Mutating an antibody Fv against a MaoC family acyl dehydratase

The target is an acyl dehydratase of the MaoC family, with the sequence: MTTYFEDRSEGDTDRFGSYHVTEAEIVEFATTYDPQWFHTDPVRAESASIYGRLIASGWHTAAMTMRMLVDHRLRDAKALGALGVDDLRWPNPVFPGETLSVETEVVETRRSEGAPERGIVRTDVRTVDDTDETKLEMTPIVLYASREA

The starting heavy chain (HC) and light chain (LC) variable domains, each numbered sequentially, are: VH: EVQLQESGPSLVKPSQTLSLTCSVTGDSVKNSGWSWIRKFPGNKLEYMGYIMYKGGTLYHPSLKSRISITRDTSKNQHYLQLSSVTTEDTATYYCANSRAFYWGEGTLVTVSA VL: DIVLTQSPATLSVTPGDSVSLSCRASQSVKNALHWYQQKSHESPRLLIKYASQLESGIPSRFSGSGSGTDFTLSINSVETEDFGMYFCQQNYEFPPTFGGGTKLEIK

Folding the sequences together gives this model.
């Protein structure tokens, strides 16, 4: 089930994933990569944070999103790498105990100019909790190998 | 507390388009996805598809050529259209949230000449 | 599509008995397996989400366990109001799919 550039069409939609977020992993990620107190100290977050609870780092939310993208779609795709990510936003915080999933929509496909062996796919990605509240939006720009190269 | 209510005709003739409305109340968040699910005679359930928060749709592959799910966020409603129906489309139709955690009451639609 | 196989198809019990209902997935759904009850002339009611999380308002005699491909719904001391159909559902991959159901009926 290998996905090549030609297997992606503008307007293709998808939905997948189930990522259960724990307090322990929020603290572990943040201690390493984003050690602000509202990501690492649950007691202080409960008493002093504007959200009244520990919240995941936005970068942790992106990492959990990437894990779901890999597990469900990219592991067996002929993705050659990403050129970047457009329009990264964190509209709502992620709390311990939430379960996340991903919705996607392909918004642009184009074959690389002068390189028939590859093409670019831009995909809108939305990470949601089980109430459909949006936790992350982004538009990755991914190179795919062409079947026709 | 979210409440969902289906409405529409209970009898549709073969080859016609089945059209149903789901009215949503008690949801203060307009940023949700909404689905249609049907239960056939014999208790088989089929998730037909849903409309995403931003308006994109995702349909069961077997229905993709004849299904349309749309919404009107100002009326807090979403809609099902299923074209070219046959007697095999006779089922109880439910609307639900995207994850199917909250279901409407259901409406039986019979397809008969 | 991910196929969910429920067993047994019918389970006849006396009120007060404890029972277990099985749901097996054709591939791993991790914990994205949910259980519903549907009584005659009613819509499905969510009992358990994510394999083991009891939904608010559901009696504690219901519990869920399992992960991956094998899942169990347990009812401790069945009450007369528990008779009806039970469905499992996965939403790990689109399309979400349902099991064929287990009918819990009075012996």
């Amino acid at each position: 089930m290998t996905t090549y550039f030609e297997d992606r069409s503008e307007g293709d939609t998808d939905r997948f994933g189930s990522y259960h977020v724990t307090e322990a992993e929020i603290v572990e990620f943040a201690t390493t990569y984003d050690p602000q107190w509202f990501h690492t100290d649950p007691v202080r977050a409960e008493s002093a944070s504007i959200y009244g609870r520990l919240i995941a780092s936005g970068w942790h939310t992106a990492a959990m999103t990437m894990r779901m993208l890999v597990d469900h779609r990219l592991r067996d795709a002929k993705a050659l790498g990403a050129l970047g990510v457009d329009d990264l936003r964190w509209p709502n915080p992620v709390f311990p105990g939430e379960t996340l999933s991903v919705e996607t929509e392909v918004v642009e496909t184009r074959r690389s100019e002068g390189a028939p062996e590859r093409g670019i796919v831009r995909t809108d990605v939305r990470t949601v909790d089980d109430t459909d509240e949006t936790k992350l939006e982004m538009t990755p720009i991914v190179l795919y190998a062409s079947r026709e190269a | 507390e979210v409440q969902l209510q289906e409405s529409g005709p209970s009898l549709v003739k073969p080859s016609q388009t089945l059209s149903l409305t789901c009215s949503v109340t008690g949801d203060s968040v307009k940023n949700s996805g909404w689905s249609w699910i049907r239960k056939f005679p014999g208790n088989k359930l089929e998730y037909m598809g849903y409309i995403m928060y931003k308006g994109g749709t995702l349909y069961h592959p077997s229905l993709k050529s004849r299904i349309s799910i749309t919404r009107d966020t100002s009326k807090n409603q979403h809609y099902l259209q299923l074209s070219s129906v046959t007697t095999e489309d006779t089922a109880t139709y439910y609307c639900a949230n995207s994850r199917a955690f909250y279901w409407g009451e259901g409406t039986l639609v019979t397809v008969s000449a | 599509d991910i196929v969910l196989t429920q067993s047994p198809a019918t389970l006849s019990v006396t009120p007060g008995d404890s029972v277990s209902l099985s749901c097996r997935a054709s591939q791993s759904v991790k914990n994205a397996l949910h259980w519903y009850q549907q009584k005659s002339h009613e819509s499905p009611r969510l009992l358990i989400k994510y394999a083991s999380q009891l939904e608010s308002g559901i009696p504690s005699r219901f519990s869920g366990s399992g992960s991956g491909t094998d899942f169990t719904l347990s009812i401790n001391s069945v009450e007369t109001e528990d008779f009806g159909m039970y469905f499992c559902q996965q939403n790990y991959e689109f399309p979400p799919t349902f099991g064929g159901g287990t009918k819990l009926e009075i012996k």

All structures and binding effects described here are computed predictions, and none is an experimental measurement.

The first mutant, HC G33P, L58R and R99P, is predicted to behave as a severely compromised binder relative to the start. Originally, the backbone of HC G33 in CDR-H1 hydrogen-bonds to target D132, and HC L58 in CDR-H2 lies across target T13, D14 and R15. HC R99 in CDR-H3 forms a salt bridge with target D132 and hydrogen bonds with target S101 and the D129 backbone. The mutant cannot be placed reliably on the target, so its contacts are unknown. Proline lacks an amide hydrogen and restricts the backbone, which could disrupt either loop. The start remains the running best.

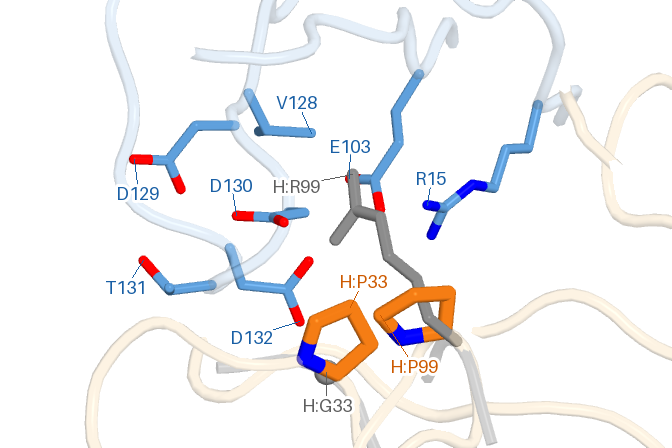
HC R99P and G33P are overlaid on the earlier pose near target R15, E103 and V128 to D132, with old side chains gray, new ones orange and target residues blue. Dashes in these pictures mark polar contacts in a single prediction; only those that persist from model to model count as bonds in the text.

There is reason to expect that HC S32G with G56S makes binding to the target stronger. HC G56 in CDR-H2 has no lasting contact, whereas serine there offers a hydroxyl to the carboxylate of target E105. HC position 32 only grazes the target before and after. The new hydrogen bond is a plausible source of the gain, although the mutations are not tested separately and LC E93 loses its bonds to target H72 and R73. Both mutations are carried forward.

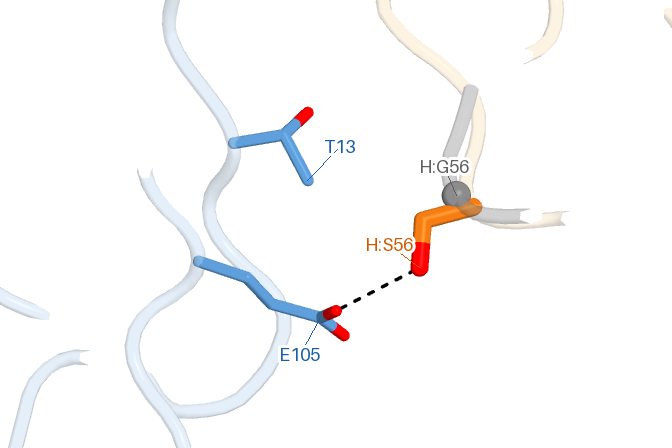
HC G56S is shown with target T13 and E105.

Summary for HC Y50E, S98D and F101Y: a predicted setback. In CDR-H2, HC Y50 rests against target R15 and hydrogen-bonds to target E103; glutamate exchanges these contacts for a salt bridge with that arginine. In CDR-H3, HC Y101 meets target D130 more fully than phenylalanine does. HC D98, however, loses the serine's side-chain hydrogen bonds to target R15 and D132 and puts negative charge beside target E103 and D132. Repulsion from these acids probably outweighs the new salt bridge. The running best stands.

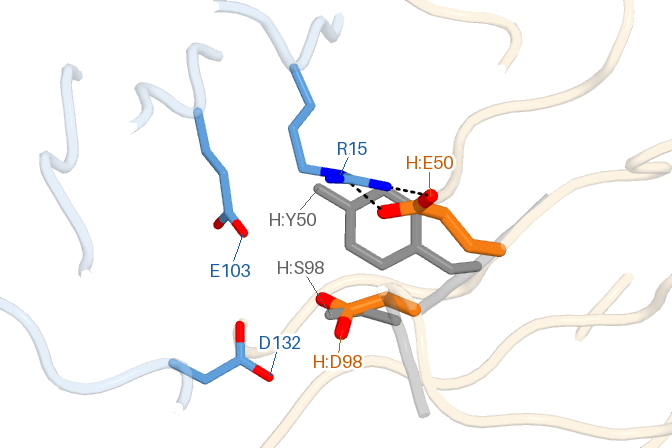
HC S98D and Y50E are shown with target R15, E103 and D132.

The mutant with HC G32Y, HC S98D and LC N31Y shows greatly reduced binding in the prediction. No dependable arrangement of the complex emerges, so only the old contacts offer clues. LC N31 in CDR-L1 hydrogen-bonds to target S18, and a bulky tyrosine may not fit in its place. Aspartate at HC 98 would again face target D132, while HC 32 lies at the margin. None of these mutations is kept.

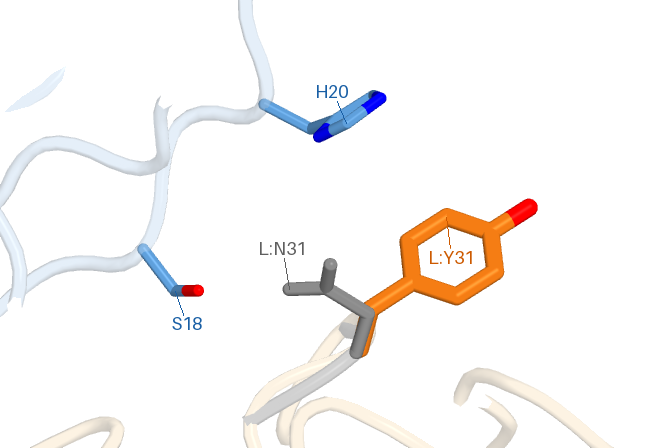
LC N31Y is overlaid on the earlier pose beside target S18 and H20.

With LC Y50F and P96D, the modelled hold of the binder on the target tightens. LC P96 in CDR-L3 makes no persistent contact, but aspartate there forms a salt bridge with target R15. In CDR-L2, LC F50 covers target T99 and D130 as tyrosine does. Elsewhere, LC E93 regains its hydrogen bond to target H72, and HC S98 loses its side-chain bond to target R15. The likeliest explanation is that LC 96 lets an acid reach the arginine without crowding the target's own acids. This mutant becomes the running best.

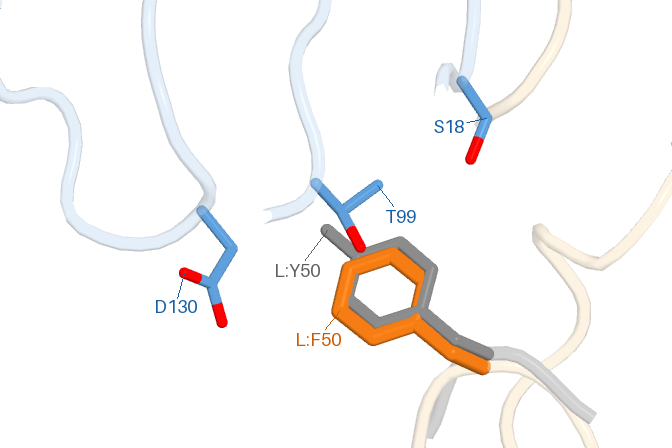
LC Y50F is shown with target S18, T99 and D130.

In the mutant with HC Y50K, HC S98Y and LC K49N, predicted recognition of the target is much poorer. HC K50 pairs with target E103, but it replaces a ring lying against target R15 with a like charge. HC Y98 leans on target D132 without the serine's hydrogen bonds. In the framework, LC N49 gives up the lysine's salt bridge to target D130. Any of these losses could contribute, and the mutant is discarded.

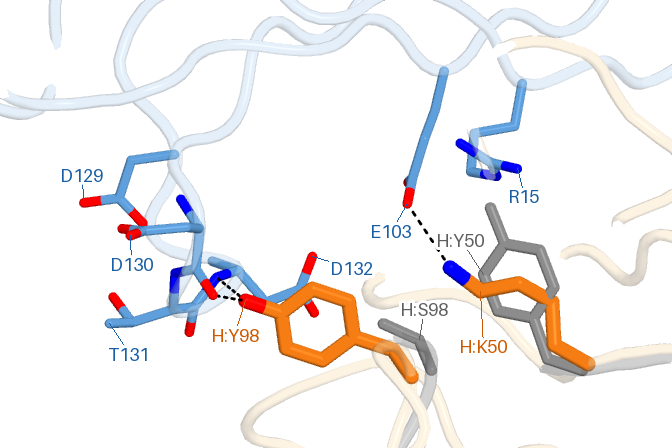
HC S98Y and Y50K are shown with target R15, E103 and D129 to D132.

The mutant with HC M52F, HC S98N and LC A32S is predicted to behave as a much weaker binder. HC F52 in CDR-H2 touches target T13 and E103 as methionine does, and LC S32 in CDR-L1 adds a hydrogen bond to target S18. HC N98 loses the serine's hydrogen bonds to target R15 and D132, and HC K54 loses its salt bridge to target E137. HC 98 may have little room for anything larger than serine, though the rigid ring at HC 52 could also be responsible. The running best is unchanged.

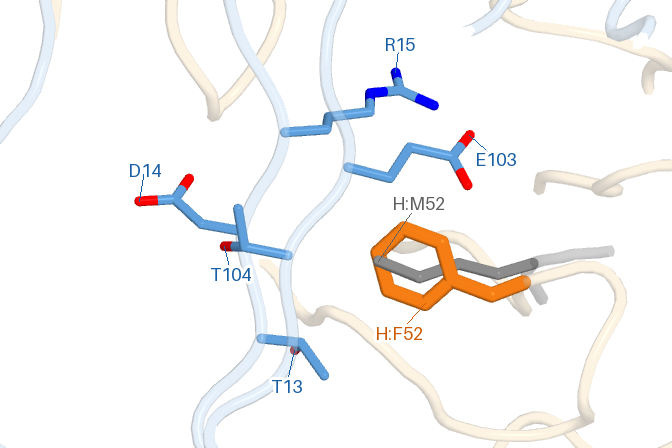
HC M52F is shown with target T13 to R15, E103 and T104.

There is reason to expect that HC M52K with L58Y makes binding weaker. HC K52 gains salt bridges to target E103 and D132, but it leaves target T13 and approaches the positive charge of target R126, with which HC Y53 loses contact. HC Y58 keeps target T13 and D14 while shifting from target R15 to E103. The new ion pairs may not repay the altered packing and the cost of stripping water from lysine. Neither mutation is retained.

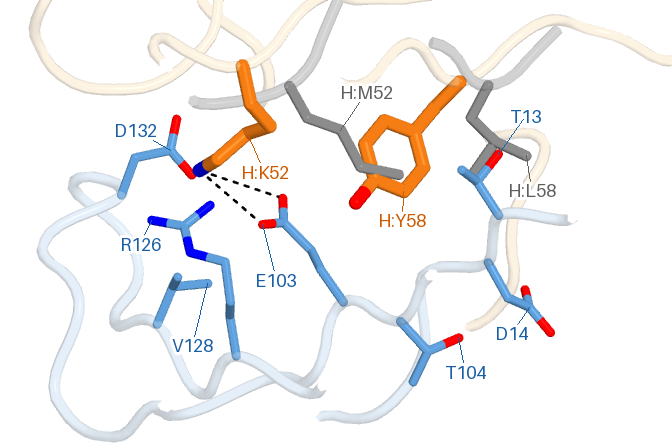
HC L58Y and M52K are shown with target residues including T13, D14, E103, R126 and D132.

Summary for HC G32R, HC Y53K and LC F50Y: a predicted improvement. Where glycine only skims target D132, HC R32 reaches from CDR-H1 to hydrogen-bond with the backbone of target T131. The restored LC Y50 keeps the ring contacts and now hydrogen-bonds to target D130, against which HC F101 also settles. HC K53 in CDR-H2 gives up the tyrosine's packing against target R126 and makes only glancing contacts. The new bonds and the added positive charge near an acidic loop may both help. All three mutations enter the running best.

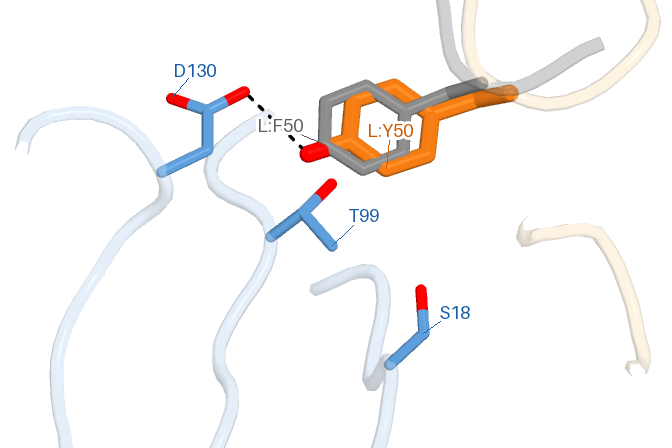
LC F50Y is shown with target S18, T99 and D130.

The HC K54D and R99Y mutant shows sharply reduced computed binding. In the running best, HC K54 in CDR-H2 forms salt bridges with target E105 and D124, which aspartate cannot make. HC Y99 preserves the arginine's contacts with target S101, D129 and D130, so the charge reversal at HC 54 is the more obvious suspect. Other losses, including the salt bridge from LC K49 to target D130, suggest a wider disturbance. The mutant is set aside.

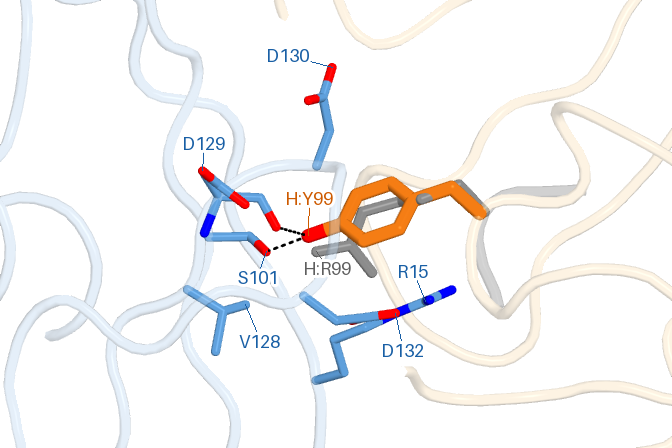
HC R99Y is shown with target R15, S101, V128 to D130 and D132.

With HC Y50W, HC R99E and LC F94Q, the binder's hold is expected to loosen considerably. HC E99 loses the arginine's contacts with target S101, D129 and D130, and although it bonds to the backbone of target D132, it sits near that residue's negative charge. HC W50 packs against target R15 and E103 but lacks the tyrosine's hydrogen bond. In CDR-L3, LC Q94 touches target R15 without the former bond between their backbones. Each mutation thus removes a polar contact, and none is kept.

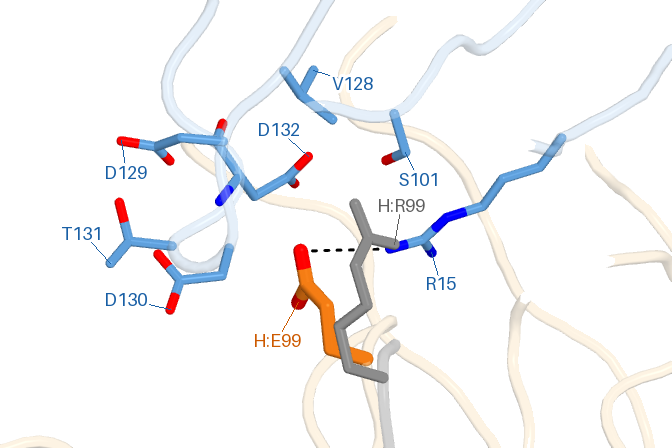
HC R99E is shown with target R15, S101 and V128 to D132.

In the HC L58Q and LC D96W mutant, modelled recognition of the target is far poorer. LC W96 lies against target R15 but cannot balance its charge as aspartate does. HC Q58 hydrogen-bonds to the backbone of target T13 and keeps only target D14 from the stretch that leucine covers. HC Y50 also loses its bond to target E103. Weaker support around target R15 is a reasonable explanation, and the running best stays.

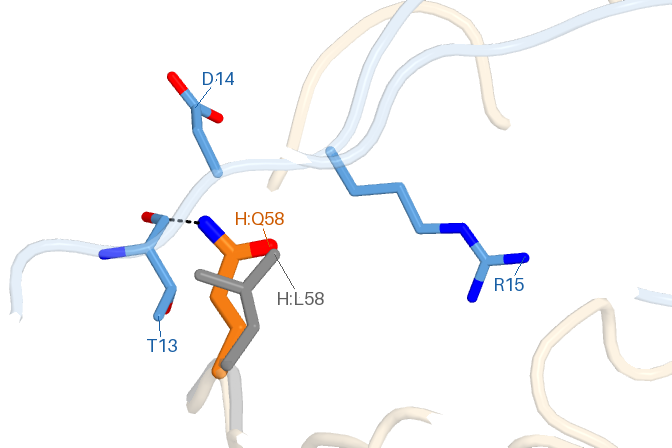
HC L58Q is shown with target T13, D14 and R15.

The mutant with HC S56E, HC L58Q and LC Y50L is predicted to behave as a badly compromised binder. HC E56 gains a salt bridge to target R126 but replaces the hydrogen bond to target E105 with a close like charge. HC Q58 again trades packing for a bond to the target T13 backbone, and LC L50 keeps target T99 while losing D130. Hydrogen bonds from HC Y50 to target E103 and HC T57 to target T13 also disappear, suggesting that CDR-H2 sits less well. These mutations are dropped.

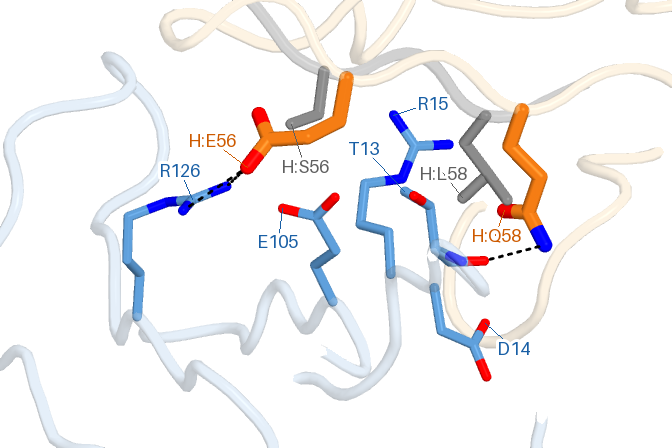
HC L58Q and S56E are shown with target T13 to R15, E105 and R126.

There is reason to expect that HC M52L with S56H makes binding much weaker. HC L52 keeps target E103 but loses target T13, while HC H56 retains the bond to target E105 and presses against that residue and target T13. These changes look mild, yet the bonds from HC Y50 to target E103 and HC T57 to target T13 vanish again. A branched leucine or a larger histidine may displace its neighbours, at a cost that new hydrogen bonds elsewhere do not offset. The running best holds.

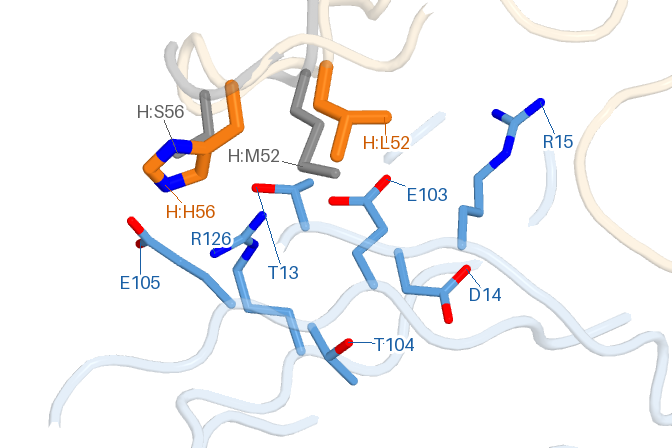
HC M52L and S56H are shown with target T13 to R15, E103 to E105 and R126.

Summary for HC N31H and LC K30H: a roughly neutral change in predicted binding. HC 31 in CDR-H1 only brushes target T131 and D132 with either side chain. LC H30 in CDR-L1 loses the lysine's salt bridge to target D71 but also escapes the like charge of target R67, and these effects may cancel. The mutations are not adopted.

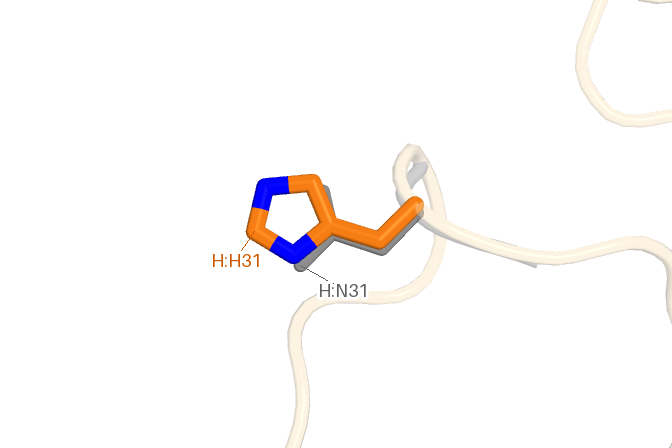
HC N31H is shown with no target residue near enough to be drawn.

The HC T57S and LC Y50H mutant shows essentially unchanged predicted binding. HC 57 in CDR-H2 bonds to target T13 through its backbone, which serine preserves. LC H50 reproduces the tyrosine's packing against target T99 and D130 and its hydrogen bond to the latter, as suits another polar ring. LC Y92 loses a hydrogen bond to target H72 at no evident net cost. The running best is retained.

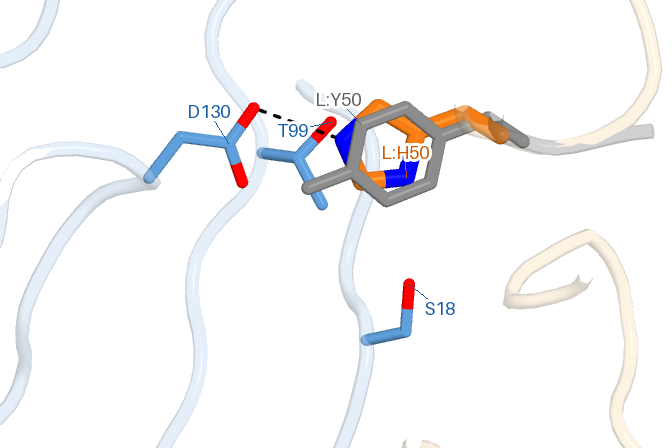
LC Y50H is shown with target S18, T99 and D130.

The best design overall differs from the start by HC S32R, HC Y53K, HC G56S and LC P96D. It is predicted to bind far better than the start, with a confidently modelled interface. Its sequences are: VH: EVQLQESGPSLVKPSQTLSLTCSVTGDSVKNRGWSWIRKFPGNKLEYMGYIMKKGSTLYHPSLKSRISITRDTSKNQHYLQLSSVTTEDTATYYCANSRAFYWGEGTLVTVSA VL: DIVLTQSPATLSVTPGDSVSLSCRASQSVKNALHWYQQKSHESPRLLIKYASQLESGIPSRFSGSGSGTDFTLSINSVETEDFGMYFCQQNYEFPDTFGGGTKLEIK

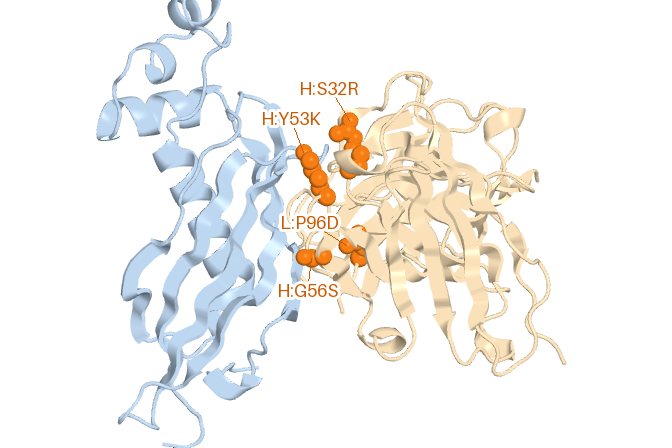
The final complex is shown with the target pale blue, the binder pale orange and the side chains that differ from the start as orange spheres.

Because every mutant combines mutations, the preferences of individual positions are inferences. Around target R15 and E103, the predictions favor aspartate at LC 96, tyrosine at HC 50 and a small serine at HC 98, with methionine at HC 52 and leucine at HC 58 along the target strand containing T13. Target E105 and D124 suit lysine at HC 54, with a small hydrogen-bond donor at HC 56. The acidic target loop from D129 to D132 suits arginine at HC 32 and HC 99, lysine at LC 49, a hydrogen-bonding ring at LC 50 and the backbone of glycine at HC 33. HC 31, HC 57 and LC 30 appear more tolerant.

The predictions disfavor acids at HC 54, 56, 98 or 99, larger residues at HC 98, and prolines at HC 33 and 99. They also give little reward to a new salt bridge that brings a like charge close or sacrifices existing packing and hydrogen bonds.